The target is a MoaD/ThiS family protein from Candidatus Thorarchaeota. The binder, a nanobody, sits against a largely hydrophobic set of its strands, bordered by loops that carry charged residues.

Target sequence: MRVTLLFRGPLAKKFKEGIIEVELDNNANLLDLLSIVIEREGNVRDVWSSPEMIDRDALILCNGIDIGLSRGLDTKMTEGDVIMVLPLIHGG

Starting nanobody: EVQLVESGGGVVQPGGSLRLSCAASGFKVEDDDLSWVRQAPGKGPEWVSWIFAEGSRRFYADSVKGRFTISRDNSKNTLYLQMNSLRPEDTALYYCARDDDLLRLFLGGYSSQGTLVTVSS

Modelled complex:
Amino acid sequence: MRVTLLFRGPLAKKFKEGIIEVELDNNANLLDLLSIVIEREGNVRDVWSSPEMIDRDALILCNGIDIGLSRGLDTKMTEGDVIMVLPLIHGG
Amino acid sequence: EVQLVESGGGVVQPGGSLRLSCAASGFKVEDDDLSWVRQAPGKGPEWVSWIFAEGSRRFYADSVKGRFTISRDNSKNTLYLQMNSLRPEDTALYYCARDDDLLRLFLGGYSSQGTLVTVSS
Repeated sequence: MRVTLLFRGPLAKKFKEGIIEVELDNNANLLDLLSIVIEREGNVRDVWSSPEMIDRDALILCNGIDIGLSRGLDTKMTEGDVIMVLPLIHGG
Repeated sequence: EVQLVESGGGVVQPGGSLRLSCAASGFKVEDDDLSWVRQAPGKGPEWVSWIFAEGSRRFYADSVKGRFTISRDNSKNTLYLQMNSLRPEDTALYYCARDDDLLRLFLGGYSSQGTLVTVSS
């Protein structure tokens, strides 16, 4: 299945608009997705070394909804999901 | 200085259509990434749609894909959300926001009236 990550804030300037598309296995969750991105993207790895660090430092939305209102990093991924990562330091 | 004012909400029957407007001042709508966010009664905020400043690339939450269209009119400095095939679960207060304001909207502290959309028989 294919999912899209939208990194906002400083990382948006280091990628093409902060957009990453990832092909996942059928049973993958958000933890798996973020682990793959950290391993694949040096720009992300330079800021966060684990999915737990991303969840600590950013608001993560799955299809527009805060993952804290669902299963957090255990949230199941489905075809066409859009994941937005909003760094908390940026808010003001 | 920078302001976004939502309008165009109302009461509509299921299957109906509505277009929301977001009038901007203090910046140009083509210069920022902009979003529509909605909040149903008793629920947390839900990001609905997003448009890039460059390239006019657009994203939608799964719940509205194929039914909603985000757009902007640079000559009127206005962001739009065209909502078709409306359902009762689309009932919510709708807000427009710049990227910088999204955190406040989701975490609290964003002060806007929004525009209310009610979908009922």

All structures and outcomes here are computed predictions, plausible but untested by experiment. Numbering runs sequentially along each chain, without an antibody scheme. Replacements are always in the binder, and each trial is built on and compared with the best design so far.

What does R57Y+F106L do?

It is predicted to be deleterious and is dropped. Tyrosine still lies against target I19 but loses arginine's salt bridge to target E21. F106 rested on target L59 and L61, whereas the smaller leucine only grazes target L61 and L86. Binder W47 also loses its backbone hydrogen bond to target G64. Either replacement could be responsible.

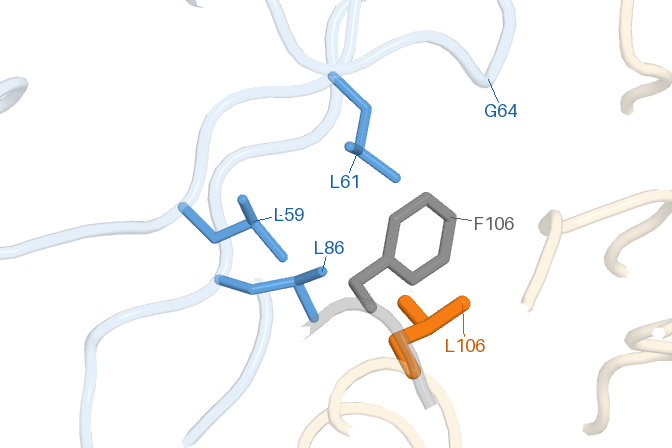
F106L near target L59, L61 and L86, with the old side chain gray, the new one orange and target residues blue. Only one of the repeated predictions is pictured each time, with dashes for its possible hydrogen bonds; the text goes by what most predictions agree on, which may be fewer bonds.

How does F59P+F106R fare?

The pair is predicted to be strongly deleterious and is discarded. F59 covered target T4, L6, I19 and V82, and F106 covered target leucines, but the variant has no reliable bound arrangement. Proline may distort the binder's strand, and arginine brings charge to a nonpolar patch.

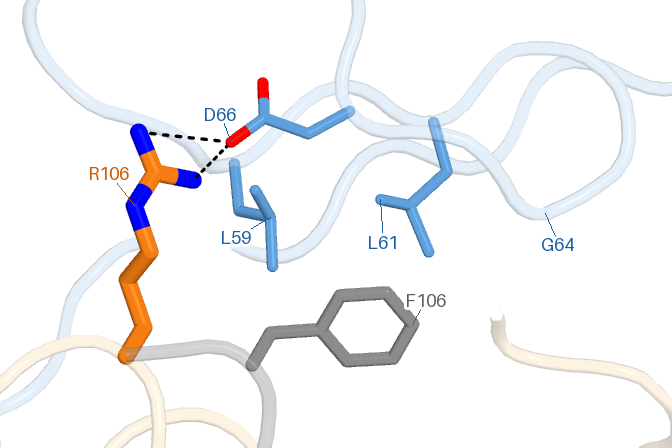
F106R with target L59, L61, G64 and D66.

What happens with F59E+D100T?

The predicted effect is neutral, so the starting design stays. Of phenylalanine's partners, glutamate retains only target L6, and threonine gives up the hydrogen bond from D100 to target H90. The contacts do not explain why these losses are tolerated.

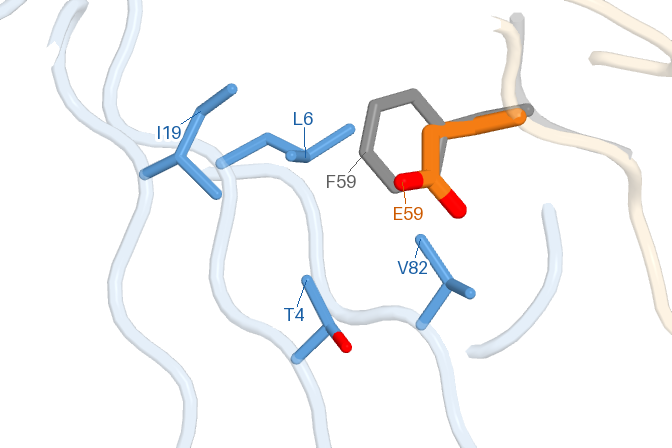
F59E among target T4, L6, I19 and V82.

What comes of D33P+L102W?

This trial is predicted to be strongly deleterious, and neither replacement is kept. D33 formed a salt bridge with target R8 and L102 lay against target L86; now the binder cannot be placed with confidence. Proline removes a charge and constrains the backbone, while tryptophan may be too bulky.

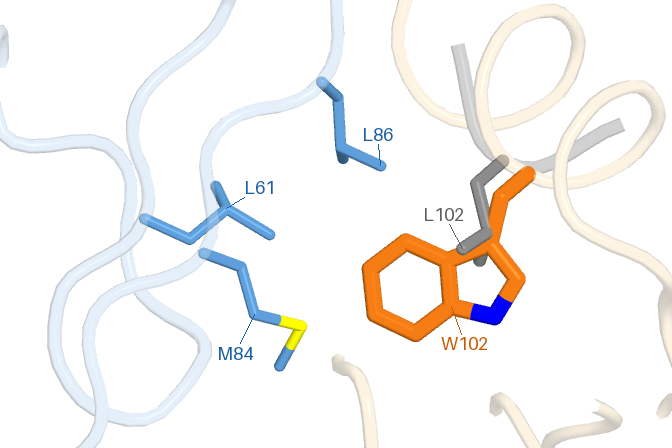
L102W beside target L61, M84 and L86.

What about F59I+D99L?

It is predicted to be neutral and is not adopted. Isoleucine only brushes target L6, V82 and M84, where phenylalanine made broad contact. L99 leans on target R8 in place of a salt bridge. Binder D33 still pairs with that arginine, which may make the lost charge affordable.

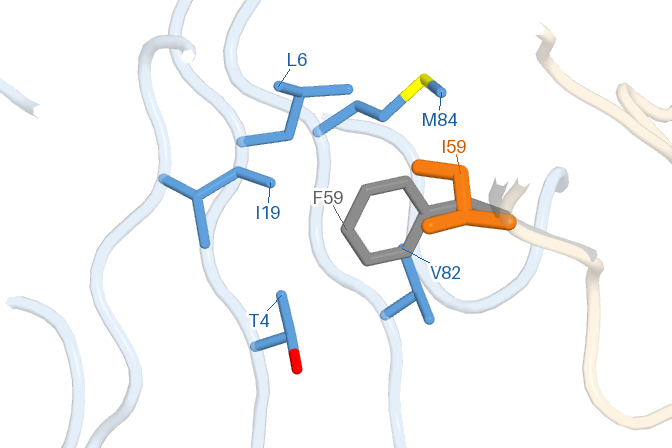
F59I with target T4, L6, I19, V82 and M84.

How does the design respond to F59S+F106N?

The prediction is strongly deleterious, and the pair is set aside. No dependable pose emerges. Small polar side chains replace the rings that covered the patches around target L6 and L61, probably removing too much hydrophobic surface at once.

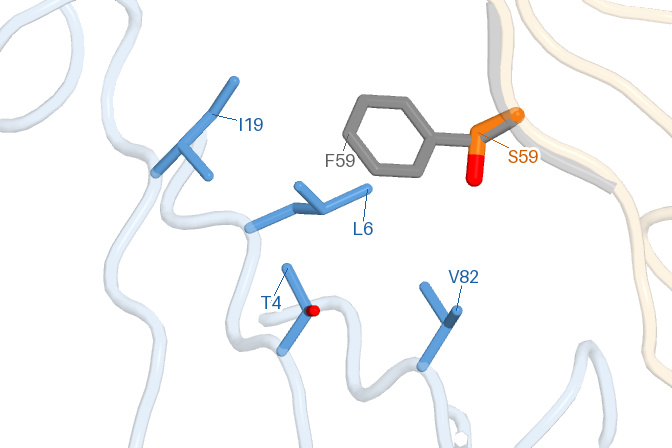
F59S, laid onto the earlier design's pose, with target T4, L6, I19 and V82.

What does E54D+F106M do?

It is predicted to be beneficial and becomes the best design so far. E54 only skimmed target E17, and D54 makes no lasting contact, so the shorter acid may ease repulsion. Methionine keeps the contacts with target L59 and L61, perhaps because its flexible chain reaches where branched leucine did not. Elsewhere, binder L102 gains target M84 and binder D62 is no longer near the like charge of target D81, although binder W50 loses target L6. The credit cannot be divided between the replacements.

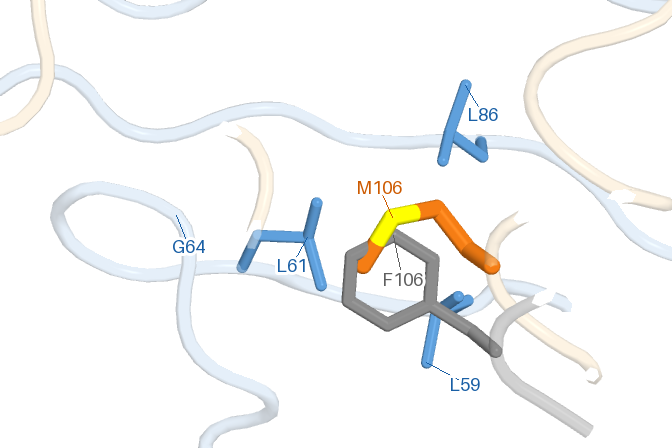
F106M near target L59, L61 and L86.

What happens with F52S+R57I?

Together they are predicted to be beneficial, and both are carried forward. By this stage F52 has no steady partner, and neither does serine. Position 57 trades its salt bridge with target E21 for nonpolar contact with target I19. Binder W50 settles onto target L6 and M84, possibly helped by a smaller neighbor, although binder D33 now lies near the like charge of target E17.

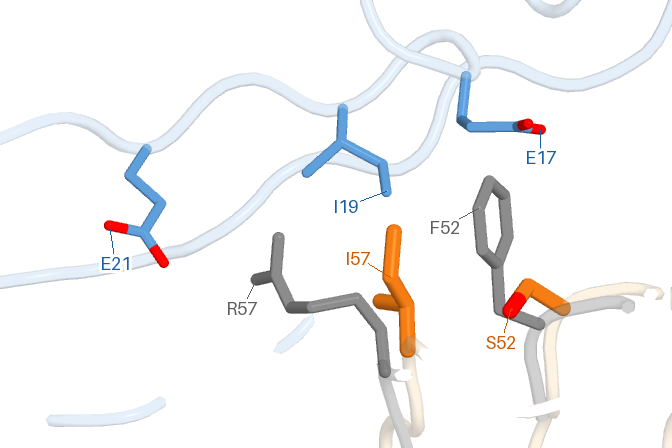
R57I and F52S with target E17, I19 and E21.

How does D33V+L102W fare?

It is predicted to be strongly deleterious and is dropped. The binder's placement becomes uncertain. Valine cannot reproduce the salt bridge to target R8, and tryptophan may crowd target M84 and L86, where leucine fitted. L102W has now fared poorly twice, but always alongside a change at 33.

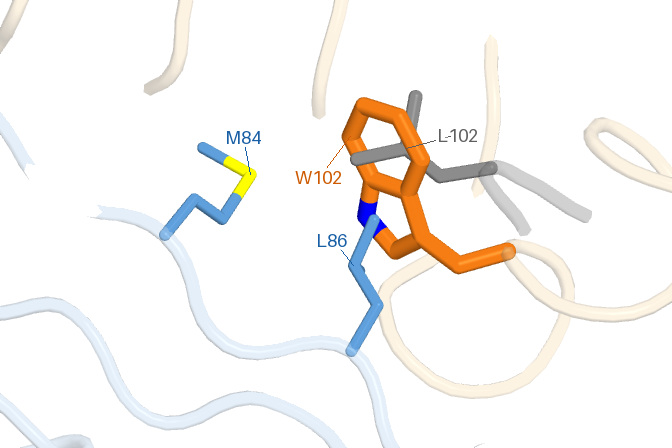
L102W beside target M84 and L86.

What comes of D33Y+F59G?

The predicted effect is strongly deleterious, so the pair is left behind. Tyrosine lies against target R8 without pairing with its charge. Glycine leaves the patch of target T4, L6, I19 and V82 without the ring that covered it, and may loosen the binder's strand. Binder W47 also loses target V82, and binder W50 loses target R8, suggesting a wider disturbance.

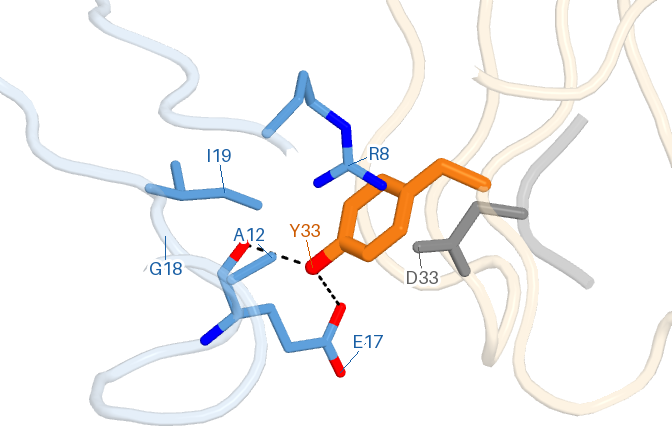
D33Y with target R8, A12, E17 and I19.

What about D99E+L102N?

This pair is predicted to be strongly deleterious and is not kept. There is no trustworthy pose to inspect. Glutamate preserves the charge that paired with target R8, though with a longer reach. Asparagine puts a polar amide where leucine met target M84 and L86, which seems the likelier problem.

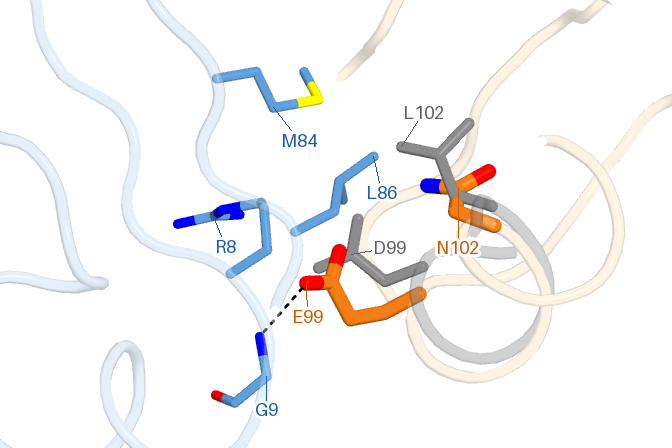
D99E and L102N near target R8, M84 and L86.

What does D33F+L105V do?

It is predicted to be neutral, leaving the best design so far unchanged. Phenylalanine gives up the salt bridge with target R8 but rests against target E17 without aspartate's repulsion, so the effects may cancel. Neither leucine nor valine at 105 touches the target consistently.

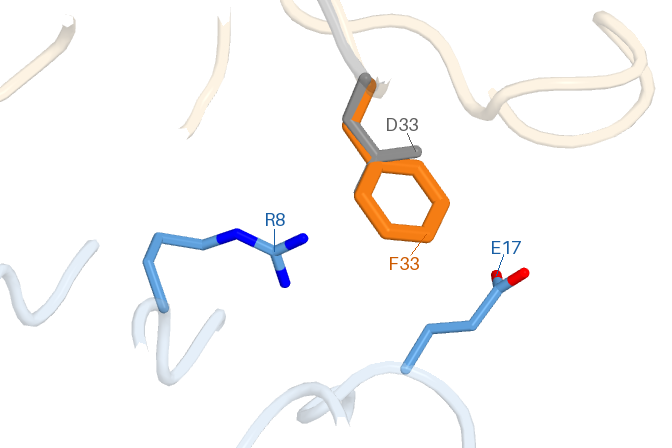
D33F with target R8 and E17.

How does the design respond to W50M+L103I?

The prediction is neutral, and neither is retained. Methionine keeps target R8 but loses tryptophan's contacts with target L6 and M84. Isoleucine holds leucine's partners, target L59, L86 and L88, and adds target I89. A hydrophobic gain in one place may offset the loss in the other.

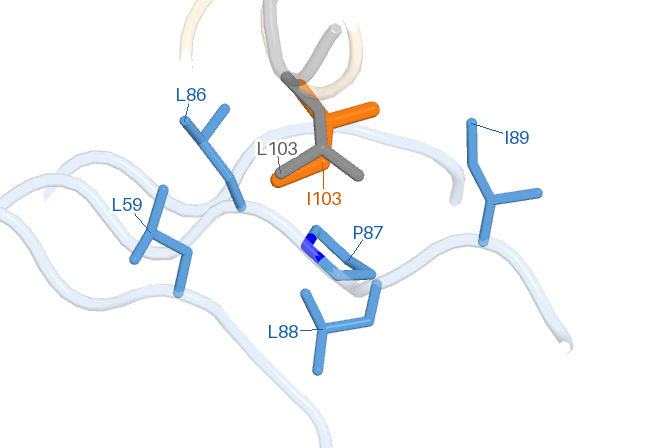
L103I among target L59, L86, L88 and I89.

What happens with D33Q+D99Q?

It is predicted to be strongly deleterious and is discarded. Both aspartates formed salt bridges with target R8, and with uncharged amides in their place no convincing complex emerges. Each acid was lost separately in a neutral trial, which suggests that this arginine needs at least one acidic partner.

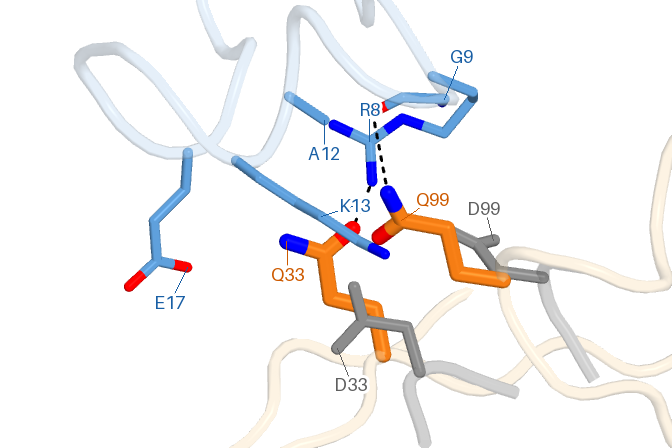
D33Q and D99Q near target R8, K13 and E17.

What comes of K28A+I57R?

The pair is predicted to be beneficial and gives a new best design so far. Position 28 has no steady target contact before or after. The restored arginine lies on target I19, as isoleucine did, without recovering its salt bridge to target E21. These contacts leave the gain unexplained.

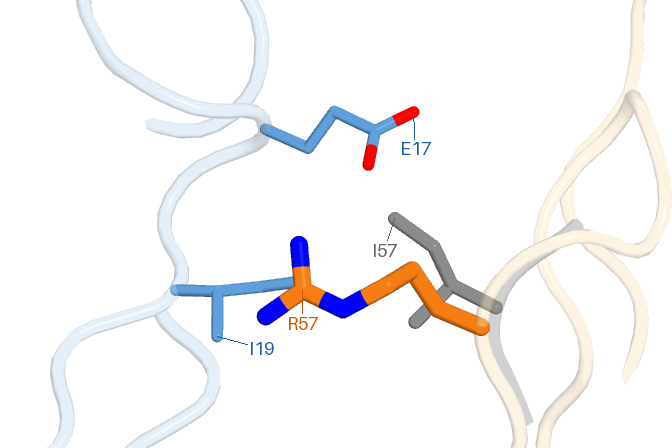
I57R beside target E17 and I19.

How does D99L+L102Y fare?

It is predicted to be strongly deleterious and is dropped. The salt bridge from D99 to target R8 is no longer possible, and the pose is unresolved. Since D99L was tolerated in an earlier design, suspicion falls on tyrosine, which may be too large for leucine's place against target M84 and L86.

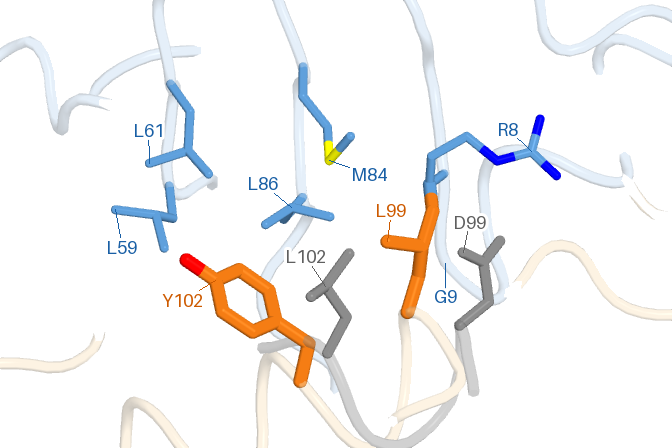
L102Y and D99L with target R8, L61, M84 and L86.

Which design is best overall?

It carries K28A+F52S+E54D+F106M, with position 57 back to arginine. Together these replacements are predicted to be strongly beneficial relative to the start, and the interface is modelled with confidence.

Final nanobody: EVQLVESGGGVVQPGGSLRLSCAASGFAVEDDDLSWVRQAPGKGPEWVSWISADGSRRFYADSVKGRFTISRDNSKNTLYLQMNSLRPEDTALYYCARDDDLLRLMLGGYSSQGTLVTVSS

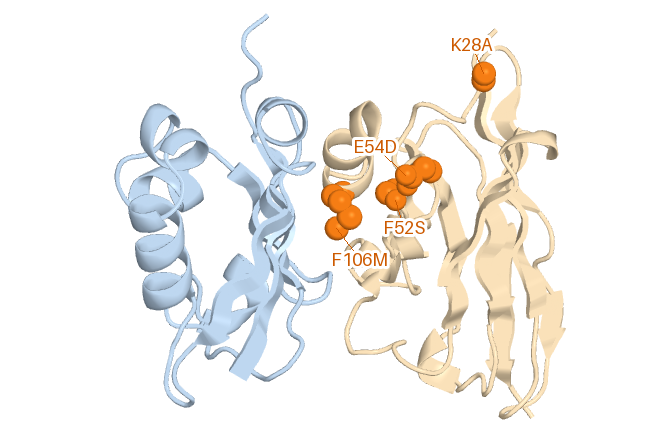
The final complex, with the target pale blue, the binder pale orange and side chains that differ from the start as orange spheres.

What does this target want from a binder?

The predictions favor hydrophobic cover for its strands: binder W47, W50 and F59 over the region of target L6, V82 and M84, leucine at 102 on target M84 and L86, leucine or isoleucine at 103 by target L59 and L88, and methionine at 106 on target L61. They also favor an acid at binder 33 or 99 for target R8. Binder R57 rests on target I19, while binder W47 and K65 hydrogen bond to the backbone of target G64 and G80, respectively.

Because replacements came in pairs, the cautions are inferences. The predictions argue against removing both acids, putting aromatic or polar side chains at 102, or putting charged or polar ones at 106. Position 59 tolerates isoleucine or glutamate, but proline, serine and glycine there appear only in strongly deleterious trials.